Interviewer: The target is a protein phosphatase from Planctomycetota, possibly a single domain of it: MIREALPRRLWLGNAADARDVVGVLNKGIGAIVDLAMEEPPAQFPRDVVYCRFPLVDGAGNRPELVRAAVDVTASFIQSGLATLVACGGGMSRSPTIAAAALAKIEGRSLDDGLREVTGGAVHDVSTSLWAEIKSIVQCEPPI

The starting minibinder is: GLREILQRLKSKKAIHDWLMAFLRDYAREQGASEEEIERILEEGSEEAEDYLRGVRRITLKDFERLVRVMEKVVEKFLQ

Folding the sequences together gives this model.
């Protein structure tokens, strides 16, 4: 099931949650950050912001794609747009990107961000994904 | 191992049932009481069901992750 990571602002979910249009609308979610490389794009009404950043659950993601996913998610949270971040299983890519976005917003460590967005809920973040994301978000992109 | 087990599980329901049996045995091995096991099974069932709903086809990687998730449910509860 979709999980409310920040009250009324941020949800985490899996690919089924990201494709449950009625459930998304009933929760007042206005933006979807879809990270599931392995799933086809979802379809939403035209007033829902739908962004797809297809990530692999592990190493090998393009740094600019990762940064875009983090920056867009952070922007949505800061603007007060209710956002769902979803991946395939909901256990690795979505908590990682949400953690990075929140850590960026609050100026805190990535580990602190992960604890906050999971709220003690079980997750299974890929170690190679985590290491790669940490390296990417700590580096400024070249111009 | 887990590959052979997964090959024999012919549906998401069968996978879920196997994971609950695994979870019960693992929780018992970690020293959970029968009352604690019931609460652990409730949380583990929800986590497994959500995951299985989210993916179209269960790969060995998915199954291995689900086993780790079940173990983490026990670890979280018994902290």
């Amino acid at each position: 099931m979709i999980r409310e990571a920040l009250p009324r602002r941020l949800w985490l979910g899996n690919a089924a949650d990201a494709r449950d249009v009625v459930g998304v609308l009933n929760k007042g979610i206005g933006a979807i950050v879809d990270l599931a490389m392995e799933e086809p794009p979802a379809q939403f009404p035209r007033d829902v912001v739908y962004c797809r950043f297809p990530l692999v659950d592990g190493a090998g993601n393009r740094p600019e794609l990762v940064r875009a996913a983090v920056d867009v998610t952070a922007s949505f949270i800061q603007s007060g747009l209710a956002t769902l971040v979803a991946c395939g299983g909901g256990m690795s890519r979505s908590p990682t990107i949400a953690a990075a976005a929140l850590a960026k917003i609050e100026g805190r460590s990535l580990d602190d961000g992960l604890r906050e967005v999971t709220g003690g809920a079980v997750h299974d973040v890929s170690t190679s994904l985590w290491a790669e994301i940490k390296s990417i978000v700590q580096c400024e992109p070249p111009i | 191992g887990l590959r052979e087990i997964l090959q024999r599980l012919k549906s998401k329901k069968a996978i879920h049932d196997w994971l609950m049996a695994f979870l019960r045995d693992y929780a018992r091995e970690q020293g959970a009481s029968e009352e604690e096991i019931e609460r652990i099974l409730e949380e583990g069932s929800e986590e497994a069901e959500d995951y299985l709903r989210g993916v179209r086809r269960i790969t060995l990687k998915d199954f291995e992750r689900l086993v780790r998730v079940m173990e983490k449910v026990v670890e979280k509860f018994l902290q």

Designer: All structures and outcomes here are computed predictions, not measurements.

Interviewer: What does Asp50→Ile + Tyr51→Asp + Val55→Thr do to the binder?

Designer: Asp50 hydrogen-bonds to the target's Met1 and Asn14, Tyr51 rests on its Gly89 and Met91, and Val55 grazes its Glu39, Gly88 and Gly89. The design is computed to be strongly unfavorable, with no reliable placement. Removing a polar side chain and an aromatic ring together may undo helix 3's fit.

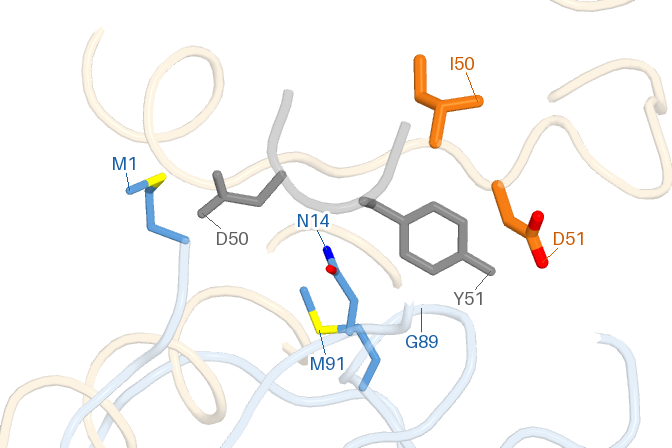
Asp50→Ile + Tyr51→Asp overlaid on the parent's pose near target Met1, Asn14, Gly89 and Met91, with old side chains gray, new ones orange and target residues blue. In every panel, a dashed line is a polar contact in that particular model; the text counts only contacts that most of the models share.

Interviewer: And Glu43→Tyr + Glu47→Gln?

Designer: These helix 3 glutamates only brush the target's Val122 and Met91, respectively. The pair is computed to be favorable and becomes the parent, the design that further changes build on. Tyr43 packs against Val122, while Gln47 stays peripheral. A ring and a neutral amide probably suit this nonpolar patch better than acids do.

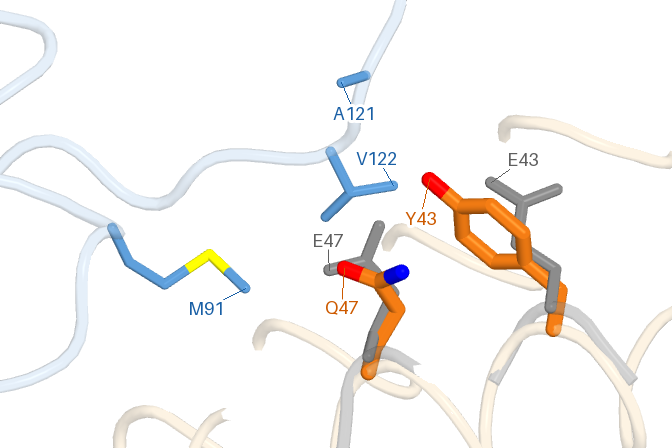
Glu43→Tyr + Glu47→Gln beside target Met91, Ala121 and Val122.

Interviewer: What about Tyr43→Phe + Lys76→Leu?

Designer: Both old residues lie against the target's Val122, and Lys76, on helix 4, hydrogen-bonds to its Gly120 backbone. The computed effect is unfavorable, so the parent stays. Both replacements make only glancing contact, and the binder's Arg68 stops packing on target Asp124. The lysine's amine or the tyrosine's hydroxyl may help seat this end.

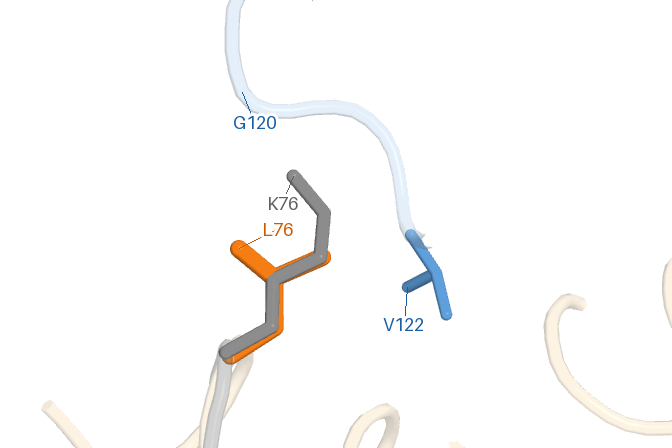
Lys76→Leu beside target Gly120 and Val122.

Interviewer: How does Gly54→Ser + Arg65→Asp fare?

Designer: Gly54 sits close to the target's Asn14, Ala15, Ala16, Glu39 and Gly88. Arg65, on helix 4, forms salt bridges with its Asp57 and Asp124. This is computed to be highly unfavorable, and the binder finds no dependable position. An acid between those aspartates should be repelled, and serine may add crowding.

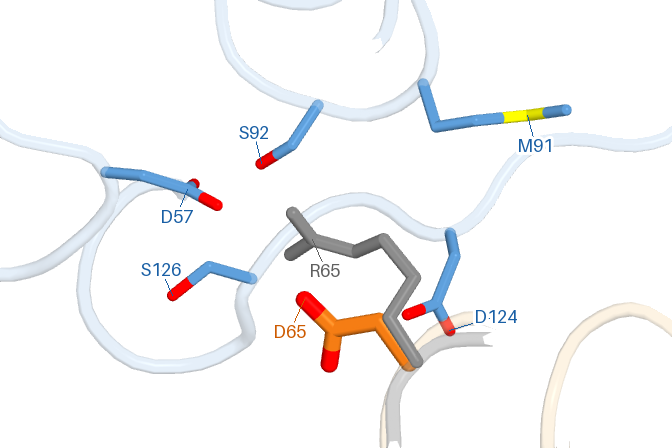
Arg65→Asp overlaid on the parent's pose near target Asp57 and Asp124.

Interviewer: Next is Arg53→Lys + Val73→Ile.

Designer: Arg53 lies on the target's Ala16 and pairs with its Asp17, while Val73 skims its Val122. The prediction is unfavorable. Ile73 packs more closely on Val122, but Lys53 loses the salt bridge and most contact with Ala16. Arginine's reach and broad charged tip may matter more than charge alone.

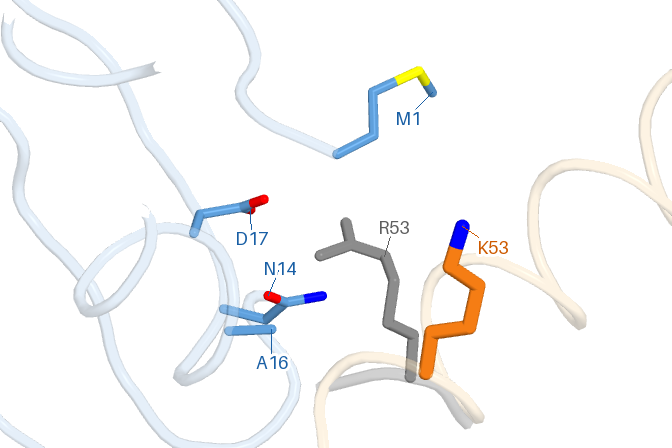
Arg53→Lys near target Ala16 and Asp17.

Interviewer: What happens with Asp50→Glu + Phe77→Val?

Designer: Asp50 binds the backbone at the target's Met1 and Asn14, near the like-charged Asp17. Phe77 has no lasting target contact. Together the changes are computed to be favorable, and both are kept. Glu50 makes the same contacts and Val77 stays clear of the target, so the contacts leave the gain unexplained.

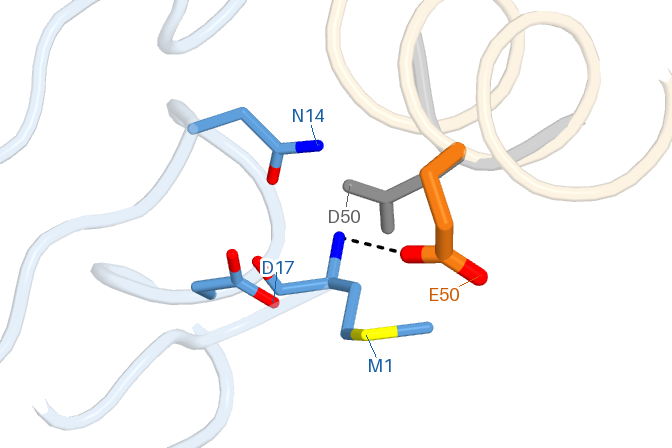
Asp50→Glu near target Met1, Asn14 and Asp17.

Interviewer: And Gly54→Met + Val55→Thr + Val73→Ala?

Designer: All lightly touch the target: Gly54 around Asn14 to Ala16, Val55 at Gly88 and Gly89, and Val73 at Val122. The computation is heavily unfavorable and gives no trustworthy arrangement. Methionine may be too large for the glycine's space, though the other changes could contribute.

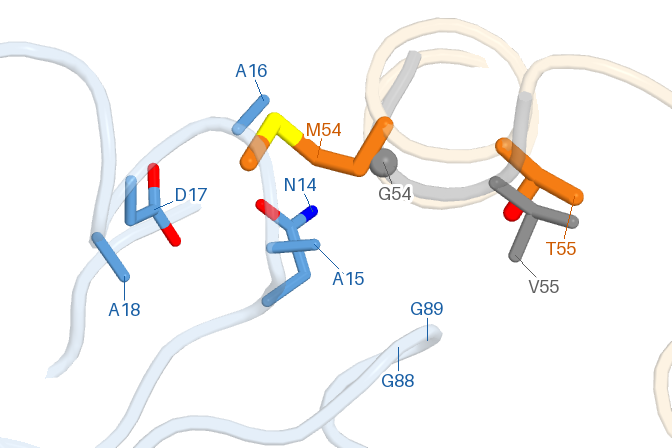
Gly54→Met + Val55→Thr overlaid on the parent's pose near target Asn14, Ala15, Ala16, Gly88 and Gly89.

Interviewer: Where does Glu50→Arg + Arg56→Leu + Lys72→Val lead?

Designer: Glu50 holds the target's Met1 and Asn14. The loop residue Arg56 bonds to its Glu38 backbone and Glu39 side chain. Lys72 lies on its Val122 and bonds to the His123 backbone and Asp124. The design is computed to be very unfavorable, with its docking unresolved. Nonpolar residues cannot replace those salt bridges, which is a plausible cause.

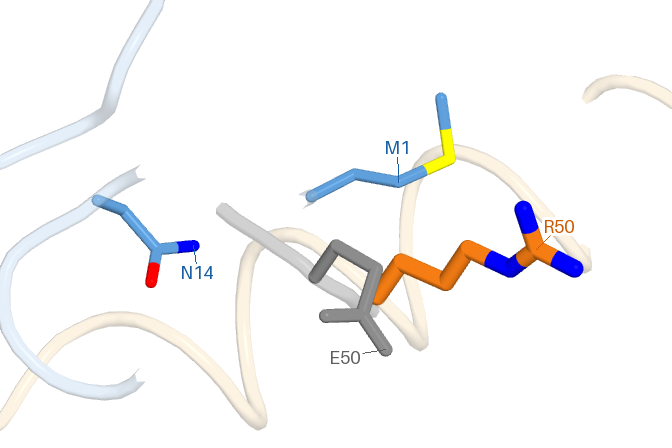
Glu50→Arg near target Met1 and Asn14.

Interviewer: What about Gln47→Leu + Lys61→His?

Designer: Gln47 just reaches the target's Met91, and Lys61 hydrogen-bonds to its Asp57 backbone. This pair is computed to be favorable and carries forward. Leu47 settles against Met91 and Val122, His61 hydrogen-bonds to Asp57, and the binder's Val55 now packs on target Gly88. Leucine probably fills the nonpolar patch better, though histidine may share the credit.

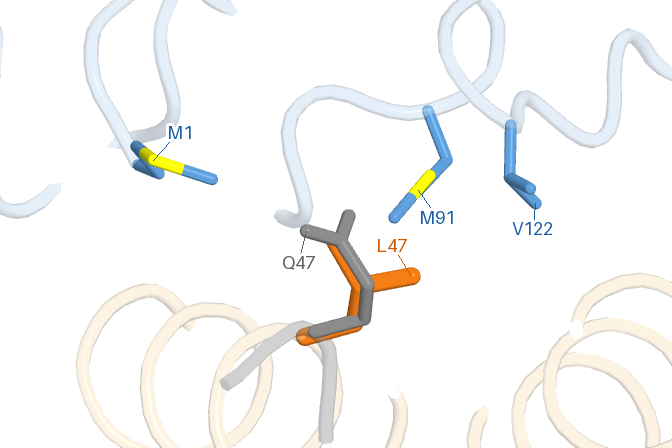
Gln47→Leu near target Met1, Met91 and Val122.

Interviewer: How about Tyr43→Met + Glu50→Arg + Val55→Ala?

Designer: On the target, Tyr43 covers Val122 and bonds to its backbone, Glu50 holds Met1 and Asn14, and Val55 rests on Gly88. The computed result is strongly unfavorable. Arg50 keeps those contacts and adds a salt bridge to Asp17, but Met43 and Ala55 lose hold, and the binder's Arg53 slips off target Ala16. The lost packing may outweigh the new charge pair.

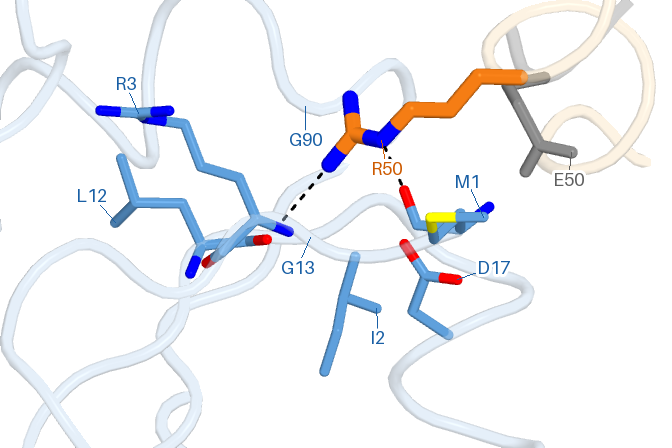
Glu50→Arg near target Met1, Arg3 and Asp17.

Interviewer: And Glu50→Asn + Tyr51→Leu?

Designer: Glu50 bonds to the target's Met1 and Asn14, and Tyr51 covers its Gly89 and Met91. These changes are computed to be unfavorable by a wide margin. Asn50 loses the hydrogen bond to Met1. Leu51 keeps the tyrosine's partners, but the binder's Leu47 and Val55 loosen from target Met91 and Gly88. The shorter side chains may shift how helix 3 sits.

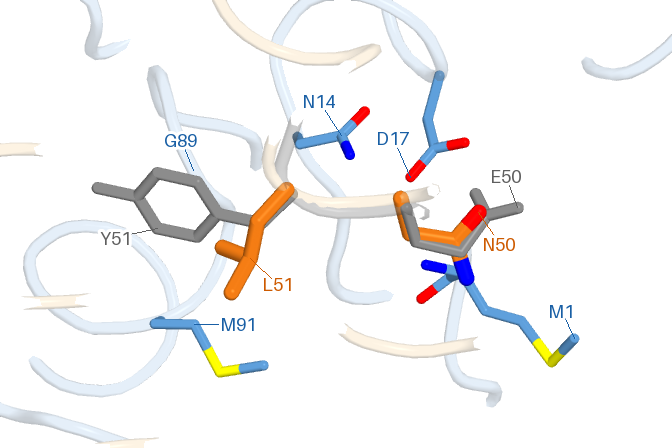
Glu50→Asn + Tyr51→Leu near target Met1, Asn14, Gly89 and Met91.

Interviewer: What comes of Glu46→Asp + Arg56→Gly + Arg65→Glu?

Designer: Glu46 leans on the target's Met1, Arg56 lies along its Glu39 and Pro40, and Arg65 bridges its Asp57 and Asp124. The computed outcome is sharply unfavorable, without a settled binding position. Both arginines face acids, so removing one charge and reversing the other probably costs attraction and adds repulsion.

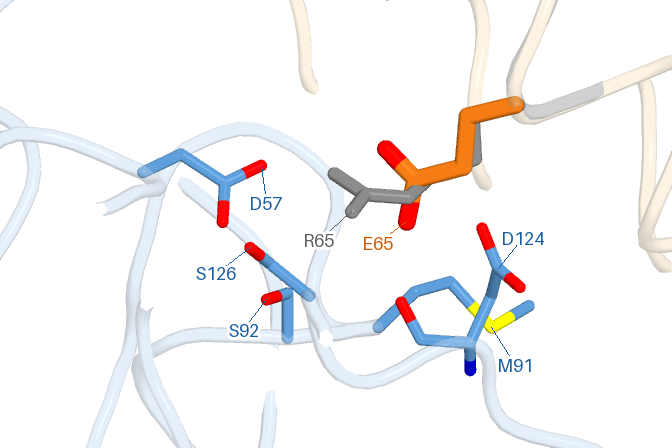
Arg65→Glu overlaid on the parent's pose near target Asp57 and Asp124.

Interviewer: Now Gly1→Ser + Val55→Pro + Ile58→Val?

Designer: Of these loop residues, only Val55 steadily touches the target, at Gly88. The combination is computed to be favorable and becomes the parent. Pro55 keeps that contact, while Ser1 and Val58 gain none. Proline may stiffen the loop in a useful shape, but the contacts don't show why the design improves.

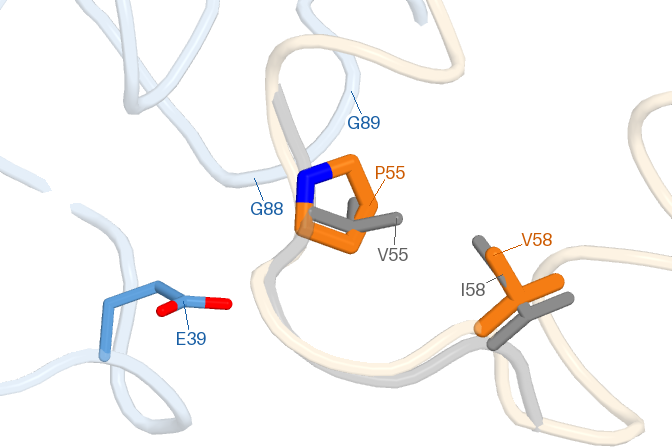
Val55→Pro + Ile58→Val near target Glu39, Gly88 and Gly89.

Interviewer: What does Pro55→Phe + Lys76→Ala do?

Designer: Pro55 sits on the target's Gly88, and Lys76 engages its Gly120 and Val122. The prediction is strongly unfavorable. Phe55 extends to Gly89 and the binder's Val69 gains contact with target Asp124, but Ala76 loses the Gly120 bond, and the binder's Arg56 loses its backbone bond to target Glu39. Extra bulk may distort the loop while alanine frees the helix end.

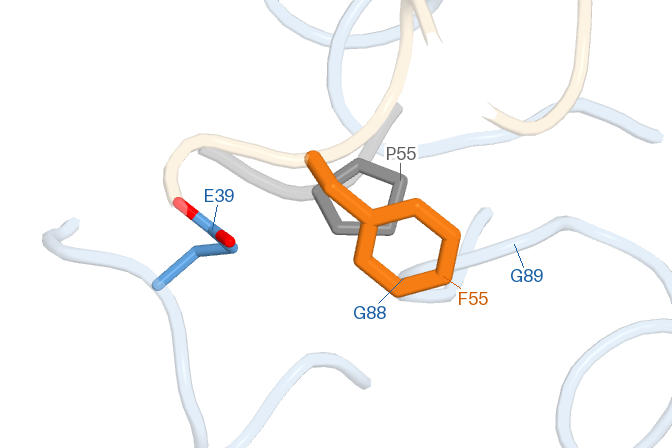
Pro55→Phe near target Glu39, Gly88 and Gly89.

Interviewer: And Glu50→Lys + Lys72→Phe?

Designer: Glu50 contacts the target's Met1 and Asn14, and Lys72 spans its Val122, His123 and Asp124. This is computed to be highly unfavorable, and no convincing complex emerges. Phenylalanine cannot supply lysine's hydrogen bond or salt bridge, and the charge reversal at position 50 may also hurt.

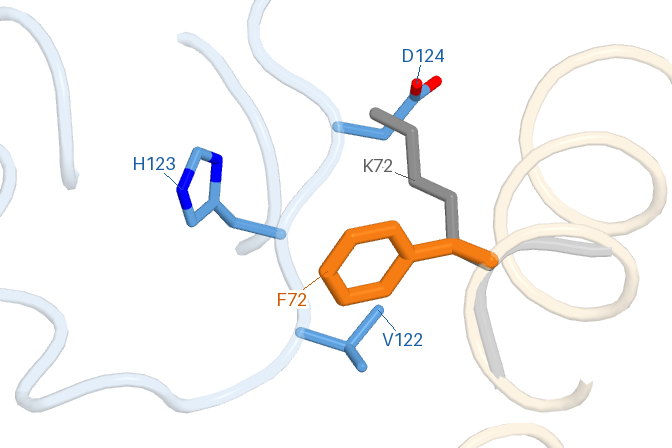
Lys72→Phe overlaid on the parent's pose near target Val122, His123 and Asp124.

Interviewer: How does Gly54→Leu + Lys72→Glu turn out?

Designer: Gly54 lies near the target's Asn14 to Ala16, and Lys72 bonds to its His123 and Asp124. The computed effect is very unfavorable. Leu54 presses against that stretch, while the binder's Glu50, Tyr51 and Arg53 lose contacts with target Asn14, Met91 and Ala16, respectively. Glu72 retains only Val122. Leucine probably wedges helix 3 away, and glutamate should repel Asp124.

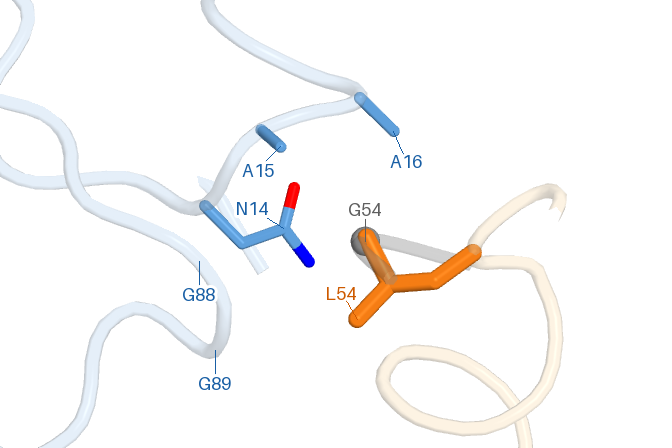
Gly54→Leu near target Asn14, Ala15 and Ala16.

Interviewer: What about Tyr43→Leu + Glu50→Asn + Lys72→Ser?

Designer: Tyr43 and Lys72 flank the target's Val122, with Lys72 also bonding to His123 and Asp124, while Glu50 holds its Met1 and Asn14. The design is computed to be unfavorable. Asn50 preserves its contacts here, but Leu43 loses touch, Ser72 only grazes Val122, and the binder's Lys76 stops packing there. The loss probably centers on that target loop.

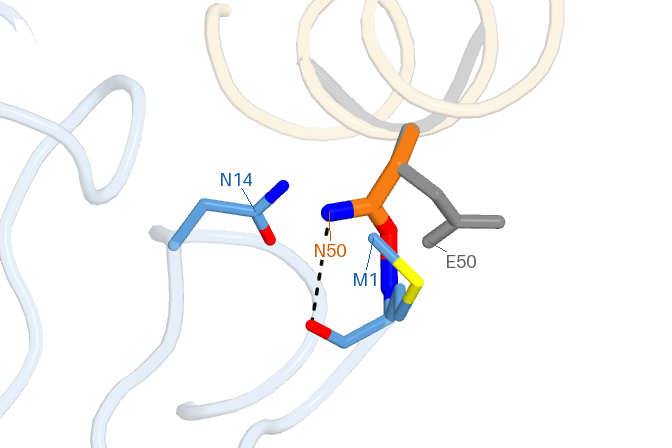
Glu50→Asn near target Met1 and Asn14.

Interviewer: Which design comes out best?

Designer: The one carrying Gly1→Ser + Glu43→Tyr + Glu47→Leu + Asp50→Glu + Val55→Pro + Ile58→Val + Lys61→His + Phe77→Val. It is computed to be far more favorable than the start, with a confidently predicted interface: SLREILQRLKSKKAIHDWLMAFLRDYAREQGASEEEIERILEYGSELAEEYLRGPRRVTLHDFERLVRVMEKVVEKVLQ

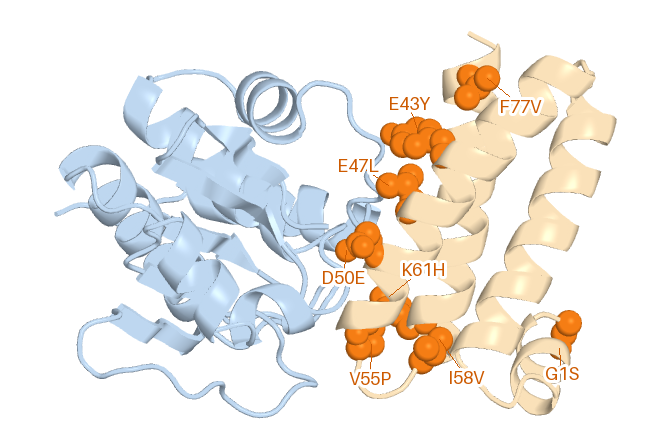
The whole final complex, with the target pale blue, the binder pale orange and side chains that differ from the start as orange spheres.

Interviewer: What does this target want from a binder?

Designer: The predictions favor long, basic side chains facing its acids: the binder's Arg53 at Asp17, Arg56 at Glu39, Arg65 at Asp57 and Asp124, and Arg68 and Lys72 at Asp124. Hydrogen bonds from the binder's Glu50, His61 and Lys76 reach the target's Met1, Asp57 and Gly120, respectively.

They also favor covering its nonpolar patch, with the binder's Tyr43 and Leu47 on Val122, and Tyr51 and Val69 on Met91. Near the target's Gly88, the preferred residues are compact: glycine at binder position 54 and proline at 55.

The predictions argue against acids at binder positions 65 and 72, any added bulk at 54, replacing Tyr43, and shortening Lys72 or Lys76. Since every design combines changes, each preference is an inference.